Target, 2-amino-4-hydroxy-6-hydroxymethyldihydropteridine pyrophosphokinase from Bacteroidota: MNRAVLLLGSNKGDSESILKIAVAALSSLANPQSKMVLSSIYESEPWGFDADRWFLNMAVIMETPMSAGELLSEILKIEARLGRVRDKTQSRSLREVRSAYNSREIDIDIILFNSEIIQEDSLIVPHPRMHLRRFVLEPIVQIAPDDIHPGFNLTLLRLLEKCKDTSVVRRLS

Starting minibinder, 76 residues: MKRRSVYIDIKDFENPNFRMIALLIQYEIKEGGMSKEELREYLEALAEFYLENGVLSEAEAERVRKRIEKYLERYQ

Predicted complex (target, then binder):
Amino acid sequence: MNRAVLLLGSNKGDSESILKIAVAALSSLANPQSKMVLSSIYESEPWGFDADRWFLNMAVIMETPMSAGELLSEILKIEARLGRVRDKTQSRSLREVRSAYNSREIDIDIILFNSEIIQEDSLIVPHPRMHLRRFVLEPIVQIAPDDIHPGFNLTLLRLLEKCKDTSVVRRLS
Amino acid sequence: MKRRSVYIDIKDFENPNFRMIALLIQYEIKEGGMSKEELREYLEALAEFYLENGVLSEAEAERVRKRIEKYLERYQ
């Protein structure tokens, strides 16, 4: 049984609904005999002052029998389903009704996988930018402050304390 | 806009901390969002971070900087 720390993010459409749908999809991949641990939802300032929408992020801890590569494959399927724009072909006289899932964007990143360092063309774990961004560290520290980053050999709490990112990150509710 | 990439083979670094620094720099090279000077600054910051946390000695921090700098000399 493996333990994964994931970060979910959305900045288009109804971002809170998109996050909840993504969590539900992830729960189907998880060990049914354990509960996923969810962070609060965080609102973060986008990079650059000309951005119109703030990001919503949340962290998830889950147990899964899948390998990191298998988990990534399933994550990519979830992202495609939730970010896919419905085909608007004119094969019928009526347009199909656009579902909430077809026009939304979601990012799901593997932040940590057990205590492993994975360095493959399609997958790098720990996430190579997790230490640089408060919007990553704040949600994961909320639910796993004592986890060790295997590359830096520091707790996630210590990484947050040393993070130089001054972007505003605000916990919602 | 992508810059011409340079490949850092992290297997050339037997020290795990050097490999992690090389991995992080190679990742940013592949993403193409940093100039050569920004990569040099990031390399310096990473080496200093490991030094301040007691994981690398001053000599080791200087060695890893110099080894990775040789790759960055080719970055355009």
């Amino acid at each position: 049984m493996n333990r994964a720390v994931l970060l979910l993010g959305s900045n288009k459409g109804d971002s809170e609904s998109i996050l909840k749908i993504a969590v539900a999809a992830l729960s189907s991949l998880a060990n049914p005999q354990s509960k996923m641990v969810l962070s609060s939802i965080y609102e973060s300032e986008p990079w650059g002052f000309d951005a119109d929408r703030w990001f919503l992020n949340m962290a998830v801890i889950m147990e899964t029998p899948m390998s990191a590569g298998e988990l990534l494959s399933e994550i990519l399927k979830i992202e495609a389903r939730l970010g896919r724009v419905r085909d608007k072909t004119q094969s019928r006289s009526l347009r199909e009704v656009r579902s909430a899932y077809n026009s939304r964007e979601i990012d799901i990143d593997i932040i940590l996988f057990n205590s492993e360092i994975i360095q493959e063309d399609s997958l790098i774990v720990p996430h190579p930018r997790m230490h640089l961004r408060r919007f990553v560290l704040e949600p994961i520290v909320q639910i796993a402050p004592d986890d060790i980053h295997p590359g830096f050999n520091l707790t996630l709490l210590r990484l947050l304390e040393k993070c130089k990112d001054t972007s505003v990150v605000r916990r919602l509710s | 806009m992508k810059r011409r990439s340079v490949y850092i083979d992290i297997k050339d670094f037997e020290n795990p901390n050097f490999r992690m620094i090389a991995l992080l720099i190679q990742y940013e090279i592949k993403e193409g969002g940093m100039s050569k000077e920004e990569l040099r600054e990031y390399l310096e910051a990473l080496a200093e971070f490991y030094l301040e946390n007691g994981v690398l000695s001053e000599a080791e921090a200087e060695r890893v900087r110099k080894r990775i700098e040789k790759y960055l000399e080719r970055y355009q």

The site consisted largely of two stretches of the target. The binder's first helix lay mainly against I117 to L132, and its second mainly against H149 to K162. Below, residues numbered above 100 belong to the target and all others to the binder. Every structure and verdict here came from a prediction model, with nothing measured at the bench. Each round mutated the incumbent, the best design up to that point.

Round 1 made F49Y and N53L in the second helix. F49 had packed against F152, L154, L159 and K162, while N53 touched L154 and hydrogen-bonded to K162. The pair was expected to weaken the complex greatly. Y49 kept F152 but traded its other partners for H131, and L53 could not form the hydrogen bond. A hydroxyl may have suited that greasy patch poorly, though either mutation could have been responsible.

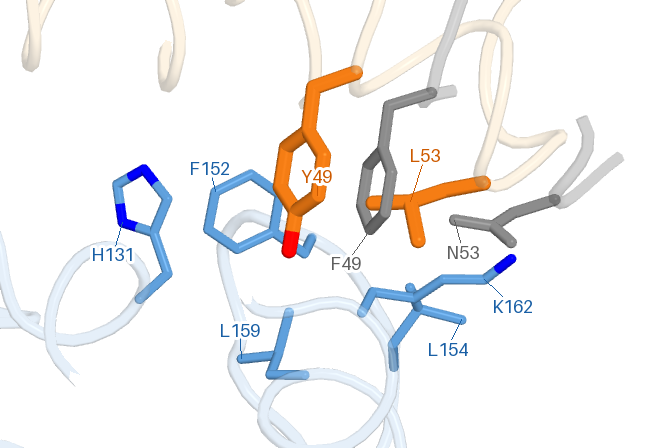
F49Y and N53L near target H131, F152, L154, L159 and K162, with old side chains gray, new ones orange and target residues blue. Dashes in these pictures mark polar contacts in a single prediction; only those that persist from model to model count as bonds in the text.

Round 2 made E28L and E31R in the first helix. E28 had formed a salt bridge with R129, which E31 only grazed. Per the model, recognition was probably severely impaired, and no reliable bound arrangement emerged. Removing two negative charges and adding a positive one beside an arginine plausibly turned attraction into repulsion.

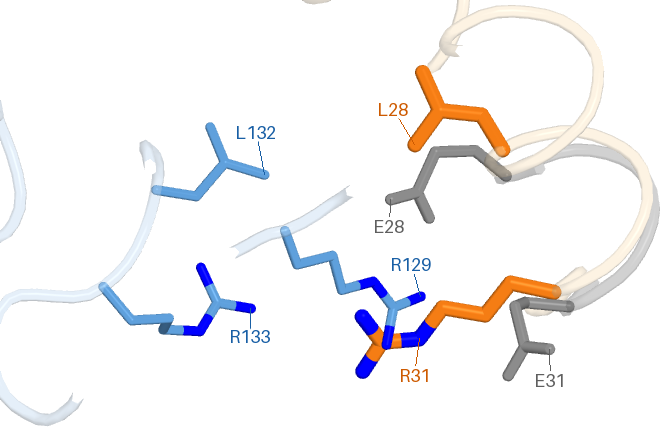
E28L and E31R, overlaid on the earlier pose, near target R129, L132 and R133.

Round 3 made L24S, replacing a first-helix leucine that rested on P128, H131 and F152. This was a predicted gain for binding, and the variant became the incumbent. S24 barely reached P128, and Y42 lost its hydrogen bond to H131. However, the backbones of loop residues I8 and I10 now hydrogen-bonded to Q119, and I10 packed on I117. The smaller side chain perhaps let the binder settle closer at that edge.

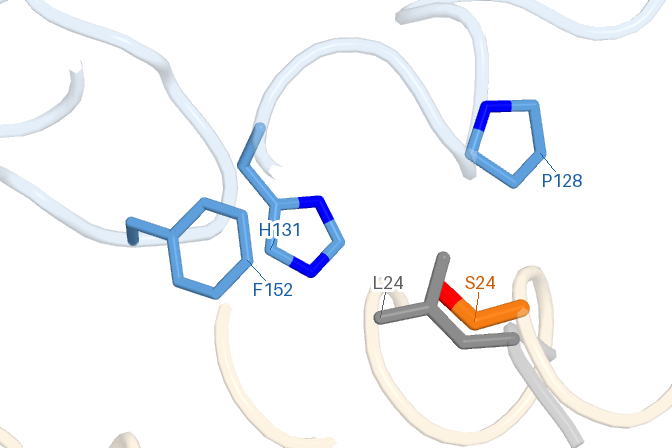
L24S beside target P128, H131 and F152.

Round 4 made P16L and L23I in the first helix. P16 had brushed I117, P150 and G151, and L23 had packed on Q119 and I124. Carrying both, the binder was predicted to be far weaker than the incumbent. L16 found no lasting partner, while I23 kept the leucine's contacts. New contacts appeared elsewhere, but the loop lost those it had just gained, suggesting that the binder had shifted.

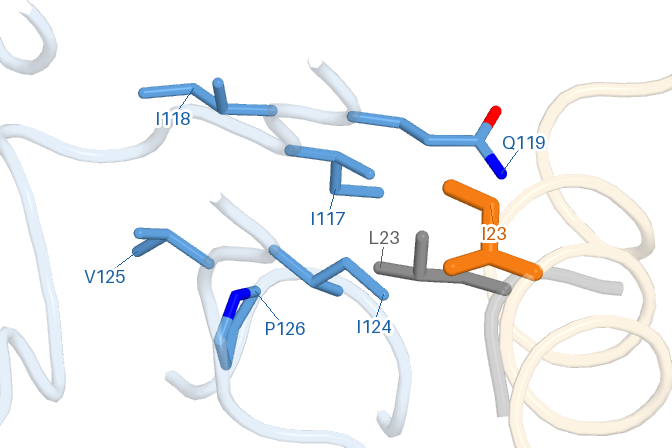
L23I among target I117, Q119, I124 and P126.

Round 5 made Q26Y and E28T in the same helix. Q26 had lightly touched Q119, and E28 had paired with R129. Once these were introduced, predicted binding became much weaker, and the model could not place the binder with confidence. Threonine cannot form a salt bridge, a possible cause, although the bulky tyrosine might also have contributed.

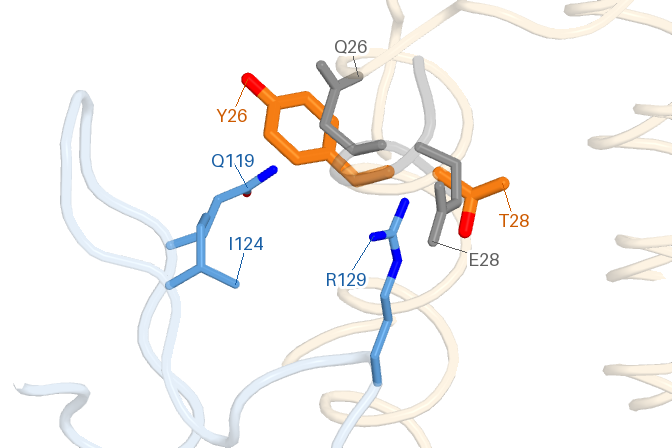
Q26Y and E28T, overlaid on the earlier pose, near target Q119, I124 and R129.

Round 6 made I10L in the loop, where isoleucine had packed on I117 and Q119 and hydrogen-bonded to Q119 through its backbone. The model estimated that this sharply diminished binding. L10 retained only the packing on Q119. Farther away, Y50 lost its hydrogen bond to G151, and V55 left L154. Isoleucine branches nearer the backbone than leucine and favors extended conformations, which may have held the loop in position.

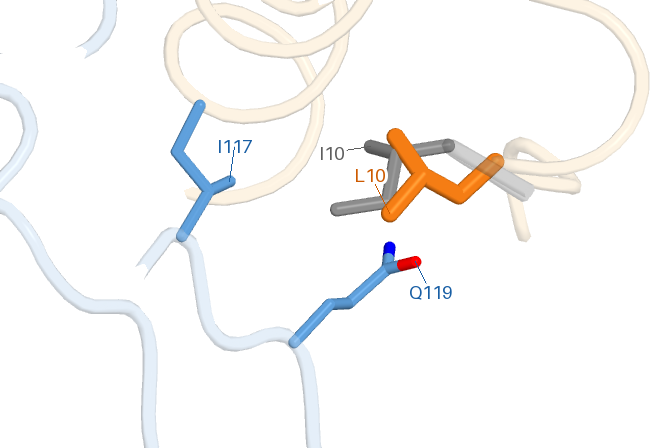
I10L against target I117 and Q119.

Round 7 made K30L and F49M, one in each helix. K30 had hydrogen-bonded to the backbone of D121, and F49 had occupied the patch between F152 and L159. The complex was expected to be greatly weakened, and its geometry was uncertain. Leucine has no side-chain hydrogen-bond donor and methionine lacks a rigid, flat face, so either loss could have mattered.

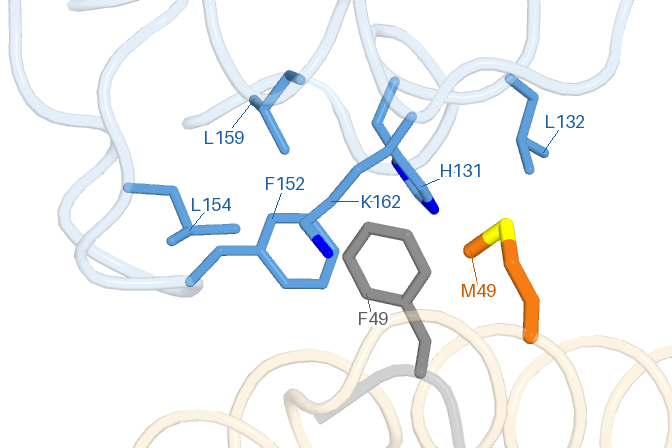
F49M near target F152, L154, L159 and K162.

Round 8 made E28D, shortening the acid paired with R129 by one carbon. According to the model, recognition probably suffered badly. D28 still formed the salt bridge, so the contacts did not explain the result. Aspartate's shorter reach or poorer fit in helices might have been the cause.

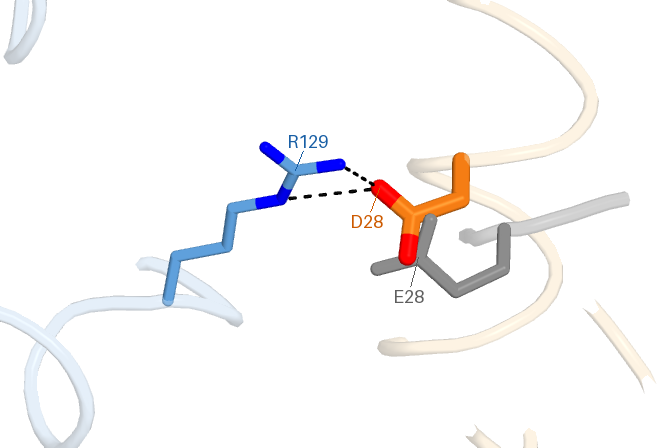
E28D facing target R129.

Round 9 made Y50M in the second helix and V55I in the following loop. Y50 had packed on G151 and F152 and hydrogen-bonded to the G151 backbone; V55 had packed on F152 and L154. Together they were a large predicted loss for binding. I55 kept the valine's partners, but M50 touched only F152. N17 also lost its hydrogen bond to G151, and I10 left I117. Losing both bonds to G151 may have loosened this region.

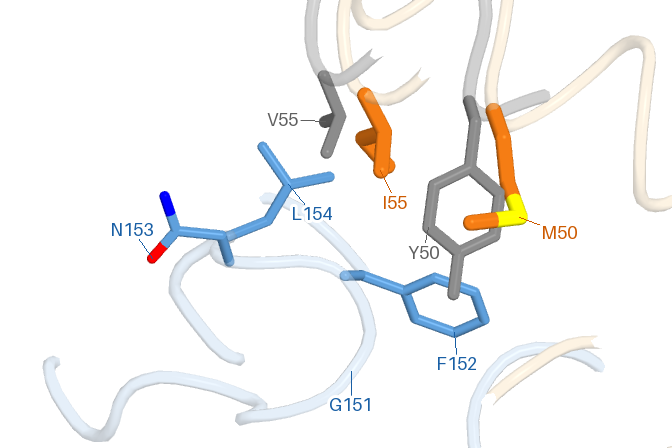
Y50M and V55I near target G151, F152 and L154.

Round 10 made M20F in the first helix, where methionine had lain against P126, P128, H149 and G151. With it, the binder was predicted to be stronger than the incumbent, which it replaced. F20 kept all those partners and added F152, while Y27 gained a hydrogen bond to H127. An aromatic ring probably filled this hollow of prolines and other rings better than a flexible chain.

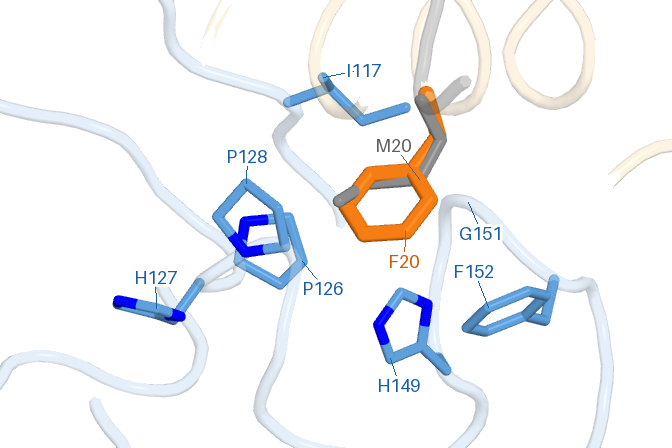
M20F among target P126, P128, H149, G151 and F152.

Round 11 made L23A and F49Y. L23 had covered Q119 and I124, and F49 had contacted F152, L154, L159 and K162. Once both were in place, modelled binding became far weaker. A23 scarcely reached I124, Y49 held only F152, and loop residue Y7 lost a hydrogen bond to Q119. Tyrosine had again abandoned most of the phenylalanine's patch, but the gap left by alanine was an equally plausible cause.

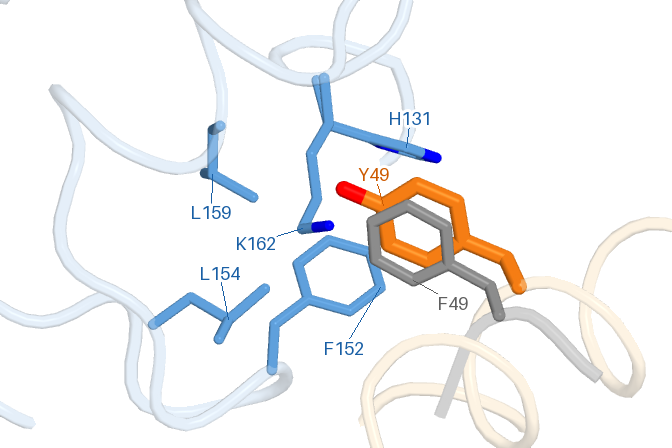
F49Y near target F152, L154, L159 and K162.

Round 12 made Y50W, enlarging the ring that sat on G151 and F152 and hydrogen-bonded to G151. The model estimated that binding fell steeply. W50 touched only F152, and I10 lost I117. The larger ring may have fitted poorly while offering nothing in place of the hydrogen bond.

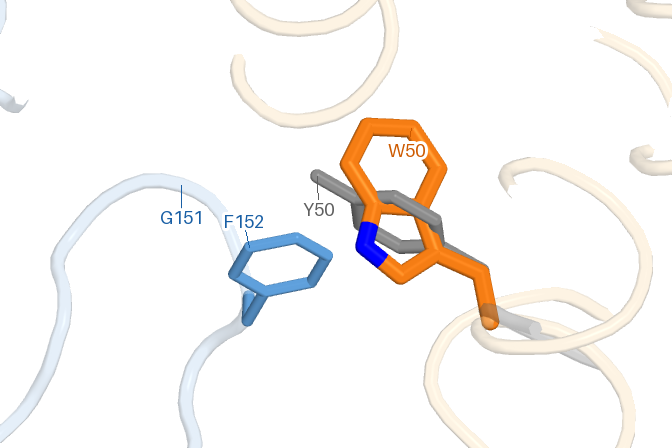
Y50W beside target G151 and F152.

Round 13 made R19Y in the first helix and Y42E in the second. R19 had skimmed I117, and Y42 had made slight contact with P128, H131 and L132. These mutations were expected to weaken the complex markedly, and no dependable pose was found. Such light contacts explained little, though an acid near nonpolar P128 and L132 might have been costly.

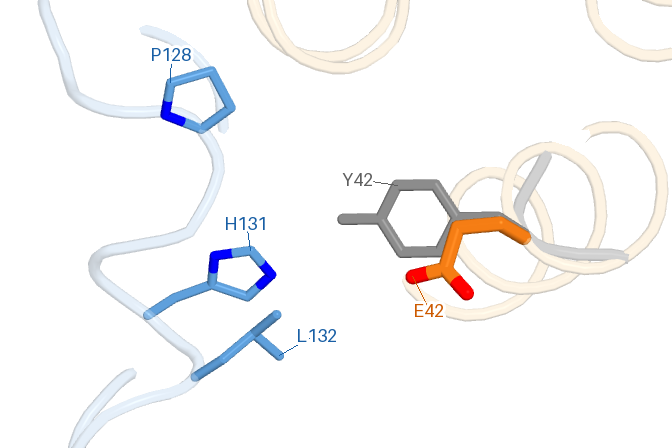
Y42E, overlaid on the earlier pose, near target P128, H131 and L132.

Round 14 made Y7S and F20H. Y7 had hydrogen-bonded to Q119, and F20 had filled the hollow between P126 and F152. Per the model, recognition was probably much worse, with the binder's position left in doubt. Histidine may have been too polar for the hollow, or serine too short to reach Q119.

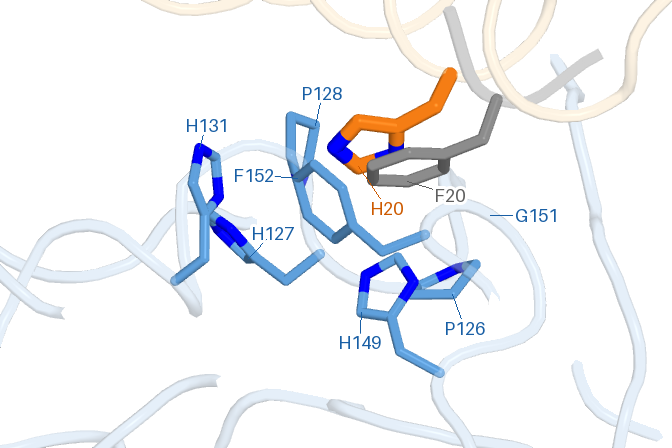
F20H among target P126, P128, H149, G151 and F152.

Round 15 made Q26K and Y50L. Q26 had only grazed Q119, whereas Y50 had touched F152 and hydrogen-bonded to G151. The pair was a heavy predicted loss for binding and yielded no trustworthy pose. Leucine could not supply the hydrogen bond, and lysine offered no evident compensation, but their effects could not be separated.

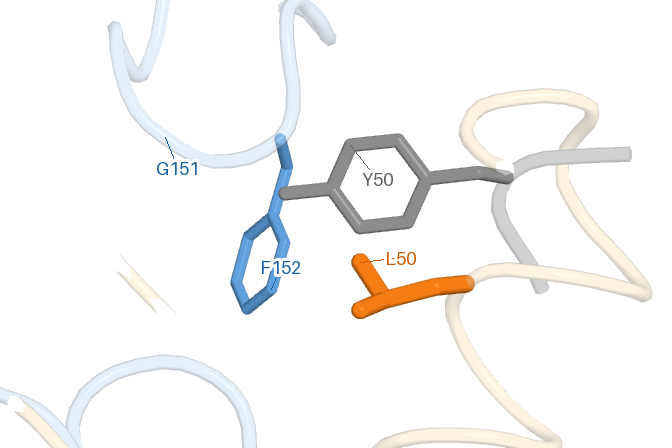
Y50L near target G151 and F152.

Round 16 made Y50M and V55T. Y50 had engaged G151 and F152, and V55 had rested on L154. Carrying both, the binder was predicted to be stronger than the incumbent and took its place. M50 again touched only F152, but T55 packed on F152 and hydrogen-bonded to its backbone. R19 gained packing on I117, while the hydrogen bonds from Y27 to H127 and N53 to K162 disappeared. Threonine's hydroxyl may have replaced the backbone anchor given up at position 50, as isoleucine could not in round 9. That comparison was imperfect, because position 20 also differed.

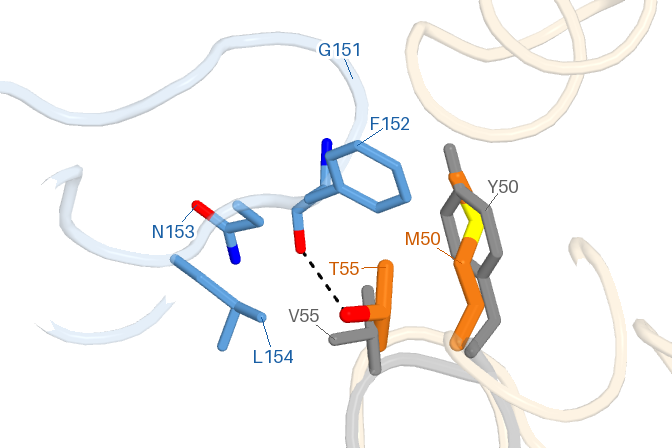
Y50M and V55T near target G151, F152 and L154.

The best design thus carried L24S, M20F, Y50M and V55T. It had a confidently modelled interface and was predicted to bind far better than the start.

Final sequence: MKRRSVYIDIKDFENPNFRFIALSIQYEIKEGGMSKEELREYLEALAEFMLENGTLSEAEAERVRKRIEKYLERYQ

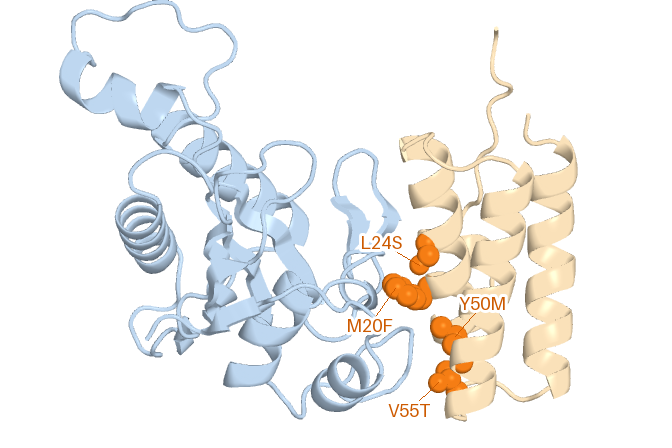
The final complex, with the target pale blue, the binder pale orange and side chains differing from the start as orange spheres.

For this target, the predictions favored phenylalanine at 20 in the hollow beside P126 and P128, with a small side chain at 24. They favored isoleucine at 10, where the loop hydrogen-bonded to Q119, and glutamate at 28 opposite R129. They also favored a hydrogen bond from position 50 or 55 to the backbone of G151 or F152, with M50 and T55 the best combination tried. F49 on the patch around L154 and L23 on I124 appeared worth keeping, although they were only ever changed alongside other residues. Y27 against I124, P128 and R129 and L46 against F152 added packing but went untested.

The clearest things to avoid were leucine at 10, aspartate at 28 and tryptophan at 50, each a large predicted loss on its own. Paired mutations also argued, less firmly, against removing the charge at 28 or putting more polar rings at 20 and 49.